# An antibody against a helical face of HypA

A phenylalanine projects from a helix of the hydrogenase maturation factor HypA from Cohaesibacter, with acidic residues on either side. This patch is the site for an antibody Fv with a heavy chain (HC) and a light chain (LC). All structures and binding effects here are computed, and none has been measured.

Target: MHELSLCQSLIQLTERIANSYNASKVIGVTVEMGTAVAIEEDTFRFCFDAVANDTIADGSKLTIEWIRLKLQCQLCGNSYHPTSPVIPEPCPQCGSFDTKCLSGREFTVKHIEVEEKAKEIELH

Starting design: VH: QVQLQQSGAELARPGASVKLSCKATGYTFTDYVMQWVKQRPGQGMEWIGAILPSYGVGRYTQKFKGKATLTADKSSSTAFMQLRSLASEDSAVYYCAREHLSDHLGDADYWGQGTTLTVSS VL: QAVVTQESALTTSPGETVTLTCRSSTGAGTDGGFFNWVQEKPDHLFTGLIGGTTNRLPGVPARFSGSLIGDKAALTITGAQTEDEAIYFCALATRANVVFGGGTKLTVL

A model of the two together, with the target as the first chain:
């Protein structure tokens, strides 16, 4: 249910944002998605369309901007992109597993496009 | 071999409800979307909606919201469509069709044989 | 809602190339939609042919191809066979909806 729960949260947030701008319809939603969120994209997109059905966001275009998982080794300071978001890997420089996540866990609405205002709404 | 076997013909009275079934064999039921289509003579083909059986989540056209309810039973690999508040315009042949999970709808490759519903008034 | 228009009937002969067309009232598929093609043979035997406007679905014979020519989708049968006599439906598919055309009855004589 991971993808469905994320889509429900996304649509609820999108509705709140659109209503705050008194929009009649959402035609596009752009999200920033970290690779470590580990969703199956086609499943997520179907769930988005299904959850958006009968809401202000019905039929809206979903755009996903992927953000790569990036770790920083706490022993040697090296920053790197792991080959897998789910399988632990040692630091390629020193072999330590003591790491800090710098990016790749994002799940945020970057902006939405609406009717009536005909403008993108930035949310950063 | 992929096969979609739909339930037999239905005869109903106005105001009743009916539940149509579509049993899938020859593939992993939960890996594909199941969509439903209505065909009336002289009225053409209408897309009703689709269900993702793995999550039991469905999507409908505006015309069929409140009229149709899509469900799936993973243990029997069977998709269902319930039609409520039947009227003469609901008399039609109804099809289930399998679609690979993708970015857009309508890429159905295998279709059921259809179920004829007659609503007599 | 979009209206999808197809020829009502076409006639061809075995071995000939025939092209069926499909047009949306909202214009070409540049509005985020795709055209799909489905074949109906007698006794309600439906088979998907083309998805995503140009993509032949698995198991579909190579003589079937889909294209977009201007504001129209086209289904081309190169070297038609007698078994290709059928009704061909076009559908405009978006993320929100699928809208079918009225179907083209193809006769192969």
């Amino acid at each position: 249910m991971h993808e469905l729960s994320l889509c429900q949260s996304l649509i609820q947030l999108t509705e709140r944002i659109a209503n705050s701008y008194n929009a009649s319809k959402v035609i596009g939603v752009t999200v920033e998605m970290g690779t470590a969120v580990a969703i199956e994209e086609d499943t997520f997109r179907f769930c988005f369309d299904a959850v958006a059905n009968d809401t202000i966001a019905d039929g809206s275009k979903l755009t996903i901007e992927w953000i790569r998982l990036k770790l920083q080794c706490q022993l040697c300071g090296n920053s790197y992109h792991p080959t897998s978001p789910v399988i632990p890997e040692p630091c390629p420089q020193c072999g330590s597993f003591d790491t800090k996540c710098l990016s790749g866990r994002e799940f945020t609405v970057k902006h939405i496009e609406v009717e009536e205002k005909a403008k993108e709404i930035e949310l950063h | 071999q992929v096969q979609l076997q739909q339930s037999g013909a239905e005869l109903a009275r106005p105001g009743a409800s009916v539940k149509l079934s579509c049993k899938a064999t020859g593939y992993t039921f939960t890996d594909y979307v199941m969509q439903w289509v209505k065909q009336r003579p002289g009225q053409g083909m209408e897309w009703i909606g689709a269900i993702l059986p793995s999550y039991g989540v469905g999507r409908y056209t505006q015309k069929f919201k409140g009229k149709a309810t899509l469900t799936a039973d993973k243990s029997s690999s069977t998709a269902f469509m319930q039609l409520r508040s039947l009227a003469s315009e609901d008399s039609a042949v109804y099809y289930c069709a399998r679609e690979h999970l993708s970015d857009h709808l309508g890429d159905a490759d295998y279709w059921g044989q259809g179920t004829t519903l007659t609503v007599s008034s | 809602q979009a209206v999808v228009t197809q020829e009502s009937a076409l006639t061809t002969s075995p071995g000939e190339t025939v092209t069926l067309t499909c047009r949306s009232s909202t214009g070409a598929g540049t509005d985020g939609g795709f055209f799909n093609w489905v074949q109906e043979k007698p006794d309600h035997l439906f088979t998907g042919l083309i998805g995503g406007t140009t993509n032949r679905l698995p198991g579909v014979p190579a003589r079937f191809s889909g294209s977009l020519i201007g504001d129209k989708a086209a289904l081309t049968i190169t070297g038609a066979q007698t078994e290709d006599e059928a009704i061909y439906f076009c559908a405009l598919a978006t993320r929100a909806n699928v809208v079918f055309g009225g179907g083209t009855k193809l006769t192969v004589l």

Numbering is sequential along each chain. Antibody residues carry HC or LC, and unprefixed residues belong to the target, including that phenylalanine, F46. Each design is compared with the parent sequence, the best one up to that point.

## CDR-L3 and the target's N-terminus

What happens with LC A96V, where the CDR-L3 alanine only grazes G59? The design is predicted to bind better and becomes the parent sequence. The valine packs against D49 and G59, and LC R95 gains a hydrogen bond to the S60 backbone. The branched side chain probably fills space that alanine leaves open.

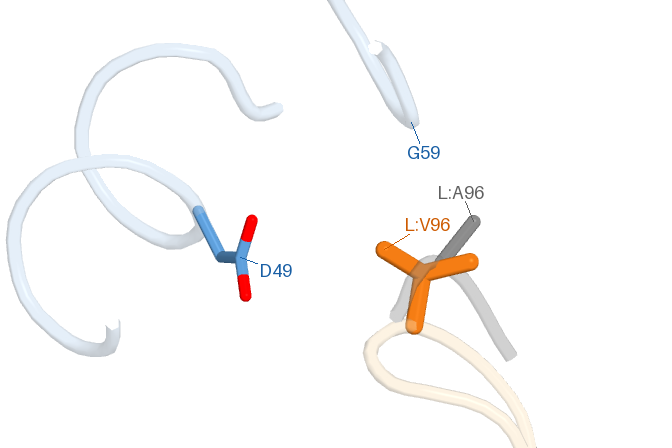
LC A96V beside D49 and G59, with the old side chain gray, the new one orange and target residues blue. Only one of the repeated predictions is pictured each time, with dashes for its possible hydrogen bonds; the text goes by what most predictions agree on, which may be fewer bonds.

How does HC A50Q+Y55F fare in CDR-H2? HC A50 rests on F46, while HC Y55 lies against M1, L4, T43 and C47 and hydrogen-bonds to E3 and the M1 backbone. The pair comes out far behind in the prediction. No reliable binding mode emerges. Glutamine may crowd F46, and phenylalanine lacks tyrosine's hydrogen-bonding hydroxyl, but their effects cannot be separated.

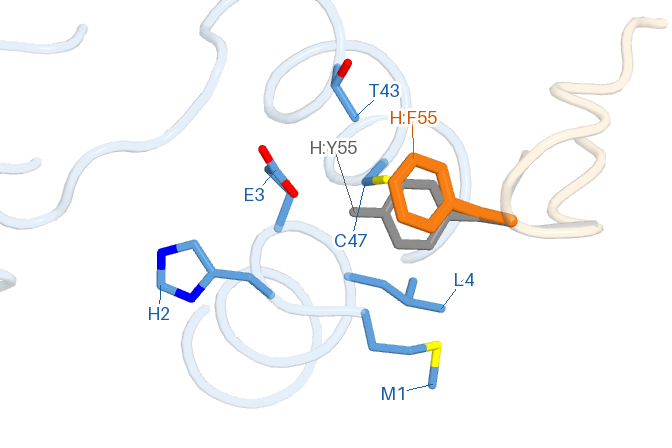
HC Y55F, overlaid on the parent's pose, near M1, E3, L4, T43 and C47.

What about HC Y55H+H100K, which replaces the same tyrosine and a CDR-H3 histidine with no steady target contact? This design comes out ahead in the prediction, and both changes carry forward. HC H55 keeps the E3 hydrogen bond and the packing on M1, T43 and C47, while HC V57 now reaches C47. Some contacts disappear, including those of HC H55's predecessor with L4, the HC K65 salt bridge to D54, and LC V96 packing on G59. The smaller polar ring may seat the loop better, or HC K100, though it makes no steady contact, may complement the acidic surface from a distance.

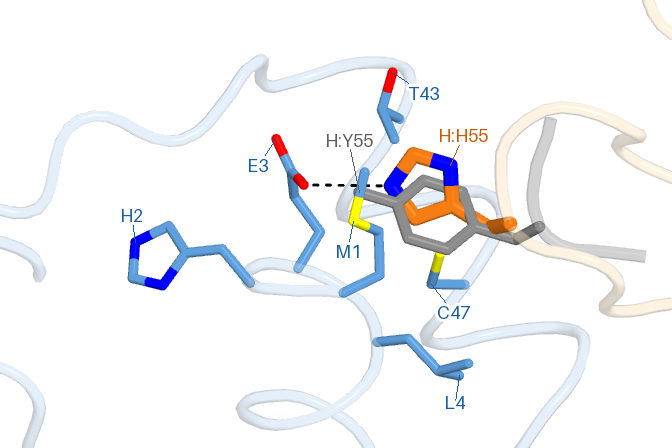
HC Y55H near M1, E3, L4, T43 and C47.

What follows from restoring two starting residues with HC H55Y + LC V96A? The histidine contacts M1, E3, T43 and C47, and the valine touches D49. The result is predicted to bind much worse. Tyrosine regains L4, but HC V57 loses C47 and LC A96 merely brushes G59. Since HC K100 remains, the lysine alone seems insufficient to sustain the earlier gains.

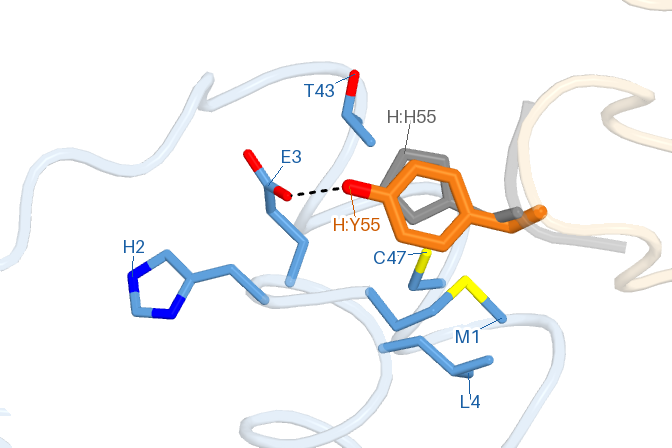
HC H55Y near M1, E3, L4, T43 and C47.

## CDR-L1 and the CDR-H3 rim

Does LC G32D matter, at a CDR-L1 glycine with no lasting target contact? Predicted binding is about the same, and the parent sequence stays. The aspartate also makes no steady contact, although LC R95 picks up packing on D49. The position is probably too remote for the charge to matter much.

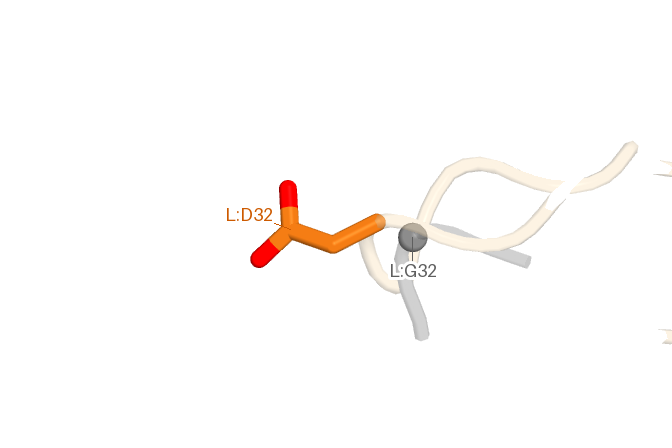
LC G32D, with no target residue close enough to draw.

What does HC S102K+D103G + LC F34Y do? Both HC residues skim D42, and LC F34 has no steady contact. The combination is predicted to bind better and becomes the parent sequence. The new residues touch the target no more than the old ones, so contacts do not explain the gain. Removing a negative charge near D42 is a plausible cause, but no change is tested alone.

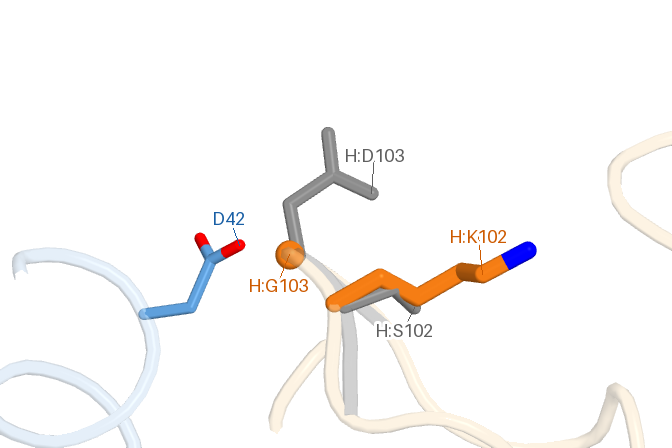
HC S102K and HC D103G beside D42.

## Along the helix and into the following loop

How does the site respond to HC H55Y+V57L? The histidine sits by M1, E3, T43 and C47, and the valine packs on L4, F46, C47 and A50. The design falls far behind in the prediction. Tyrosine adds L4 and LC V96 regains G59, but leucine loses F46. Either that loss or the larger ring at HC 55 could be responsible.

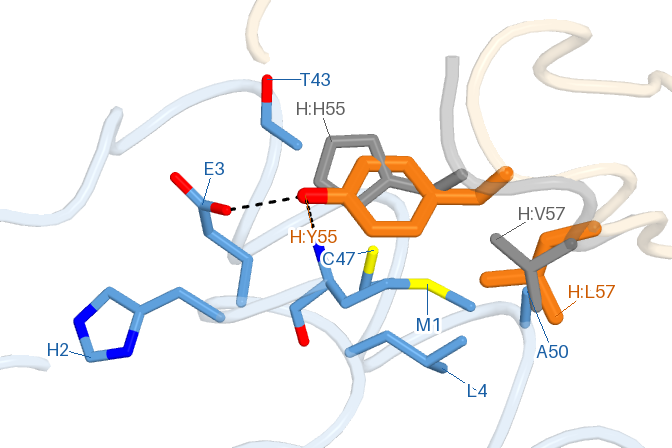
HC H55Y and HC V57L near M1, E3, L4, T43, C47 and A50.

What is the effect of HC L101A, where the CDR-H3 leucine covers D42, T43 and F46? It is predicted to bind worse. Alanine makes only glancing contact with D42, suggesting that the leucine's nonpolar reach toward T43 and F46 is useful.

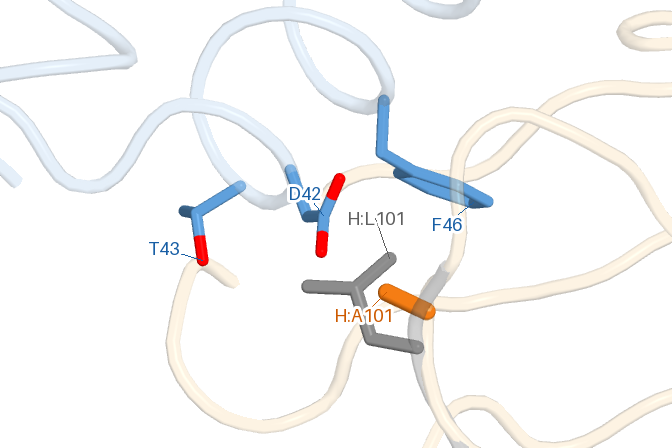
HC L101A near D42, T43 and F46.

And HC G58S, at a CDR-H2 glycine that just brushes A50? This change comes out behind in the prediction. Serine is equally marginal against A50, while HC K65 loses its packing and backbone hydrogen bond with N53. Glycine may allow a backbone shape that positions the neighboring residues.

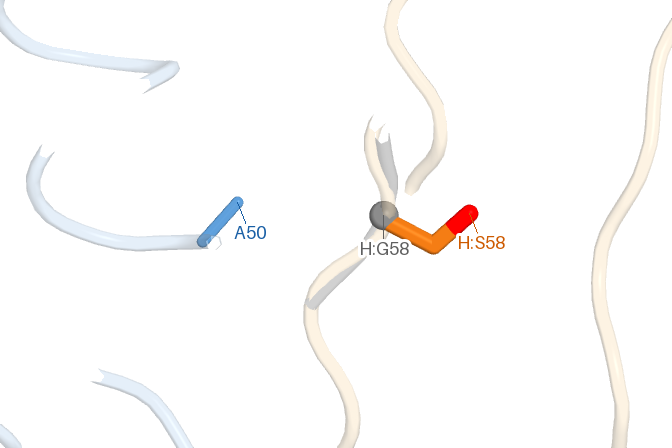
HC G58S beside A50.

What comes of LC R95N? The arginine forms a salt bridge with D49 and hydrogen-bonds to the backbone of G59 and S60. The design is predicted to bind worse. Asparagine packs on and hydrogen-bonds to D49, but the salt bridge and both backbone bonds go. HC V57 also loses C47, and HC K65 trades N53 for packing on D54. Arginine's charge and length probably let it serve the helix and loop together.

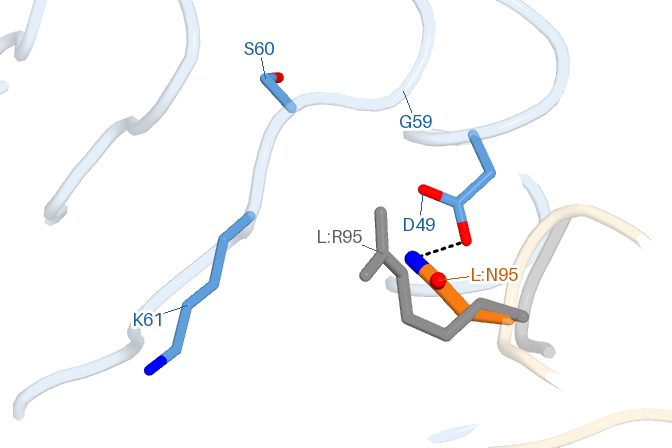
LC R95N near D49, G59, S60 and K61.

## Around F46 and its flanks

How does HC L52N behave, replacing a CDR-H2 leucine that lies against F46? Binding is predicted to be much worse, and the complex has no dependable pose. Asparagine is similar in size but polar, so the likely cost is the loss of a well-fitted nonpolar partner for the ring.

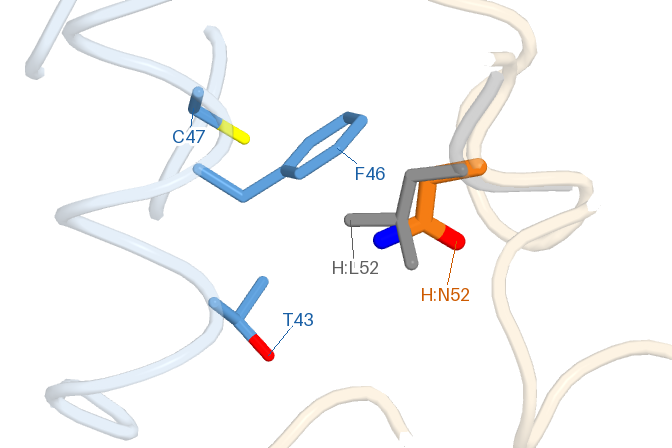
HC L52N near T43, F46 and C47.

Where does HC I51V+R59Y+G103D land? HC I51 grazes F46 and HC G103 grazes D42. HC R59 packs on D49, A50 and N53, hydrogen-bonds to the D49 backbone and forms a salt bridge with D58. The design lands far behind in the prediction, with its placement uncertain. Tyrosine cannot supply the salt bridge, and aspartate returns a negative charge near D42, though the blame cannot be assigned to any one change.

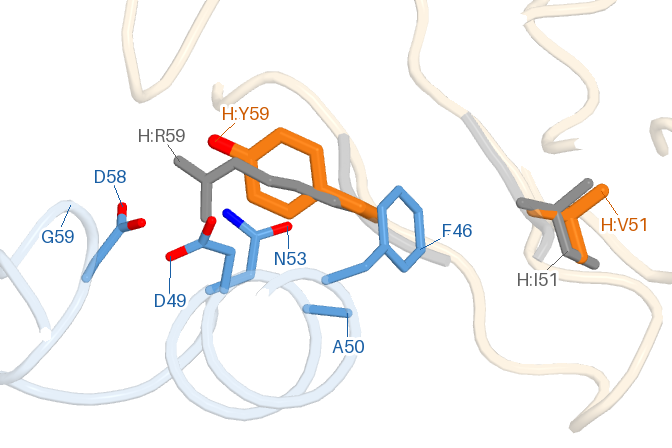
HC R59Y and HC I51V, overlaid on the parent's pose, near F46, D49, A50, N53 and D58.

What does HC K102L do, at a lysine only lightly touching D42? The prediction is essentially level, so the lysine stays. Leucine touches D42 just as lightly. A positive charge here seems dispensable, which suggests that the earlier triple change did not depend on it.

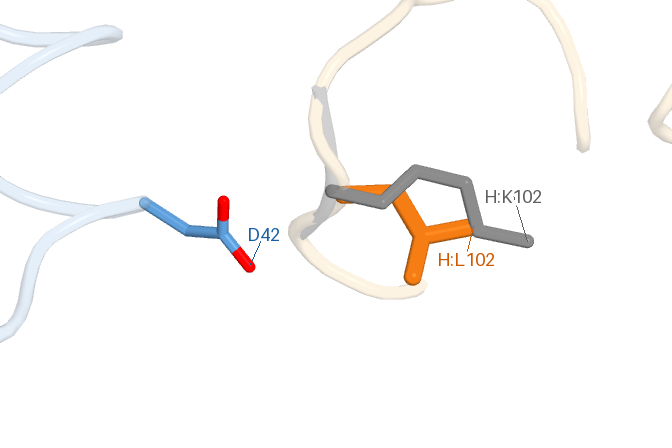
HC K102L beside D42.

What happens with HC V33L+L52S+R59K? The valine and leucine both pack on F46, and the arginine spans D49, A50, N53 and D58. This design is predicted to bind far worse and yields no trustworthy pose. A larger residue at HC 33 could crowd the ring, serine could leave it uncovered, and lysine keeps arginine's charge without its broad hydrogen-bonding group. Any of these may contribute.

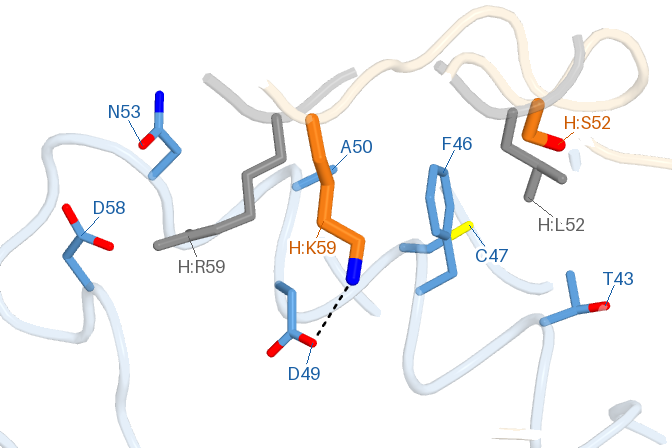
HC R59K and HC L52S near T43, F46, C47, D49, A50, N53 and D58.

How does HC L52I+L101A+K102R compare? Both leucines contact F46, HC L101 also covers D42 and T43, and the lysine skims D42. It comes out far behind in the prediction, without a settled binding mode. HC L101A alone costs less, so the other changes probably add to the loss. Isoleucine's different branching may fit F46 poorly, but it is not tested alone.

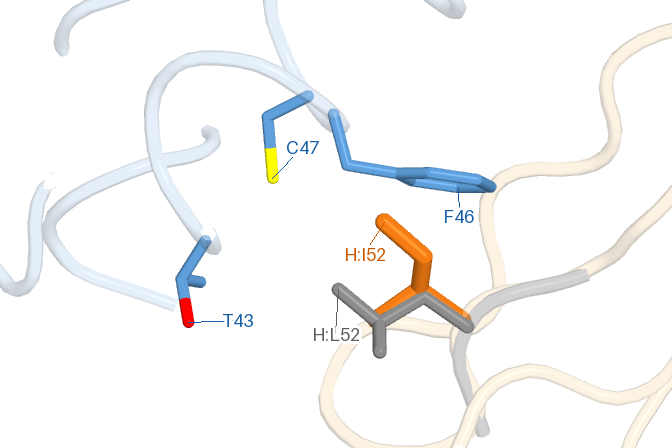
HC L52I, overlaid on the parent's pose, near T43, F46 and C47.

## What the HypA surface wants

The best design carries HC Y55H+H100K+S102K+D103G + LC F34Y+A96V. It is predicted to bind far better than the starting design, with a confidently modelled interface.

Final design: VH: QVQLQQSGAELARPGASVKLSCKATGYTFTDYVMQWVKQRPGQGMEWIGAILPSHGVGRYTQKFKGKATLTADKSSSTAFMQLRSLASEDSAVYYCAREKLKGHLGDADYWGQGTTLTVSS VL: QAVVTQESALTTSPGETVTLTCRSSTGAGTDGGYFNWVQEKPDHLFTGLIGGTTNRLPGVPARFSGSLIGDKAALTITGAQTEDEAIYFCALATRVNVVFGGGTKLTVL

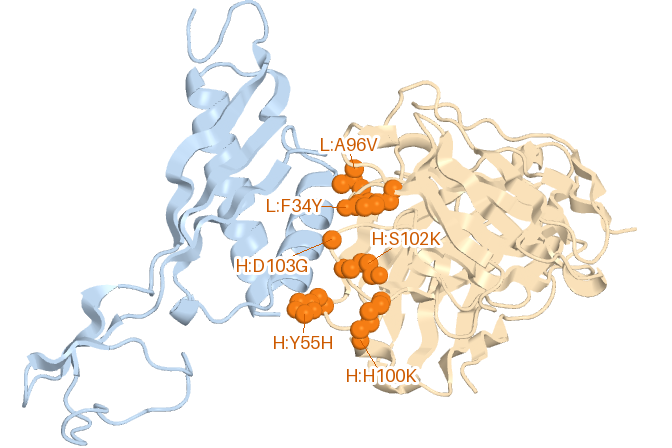
The final complex, with the target pale blue, the antibody pale orange and side chains that differ from the start as orange spheres.

The predictions favor a fitted nonpolar cradle for F46, made of HC V33, A50, L52, V57 and L101. The leucines at HC 52 and HC 101 have the most direct support, from single changes. At the target's N-terminus, the favored designs have a compact hydrogen-bonding ring, HC H55, facing M1 and E3.

On the acidic flank, the predictions favor long, positive side chains: LC R95 for D49 and the G59 and S60 backbone, and HC R59 and HC K65 for D58. LC V96 adds modest packing on D49, the HC Y60 backbone bonds to N53, and HC 58 does better as glycine than as serine. LC 32 and HC 102 tolerate the alternatives tried.

The predictions argue against polar or undersized replacements for the leucines beside F46, and against giving up the arginine at LC 95. Bulkier residues in the cradle, replacements for HC R59 and aspartate at HC 103 also warrant caution, though that evidence comes only from combined changes.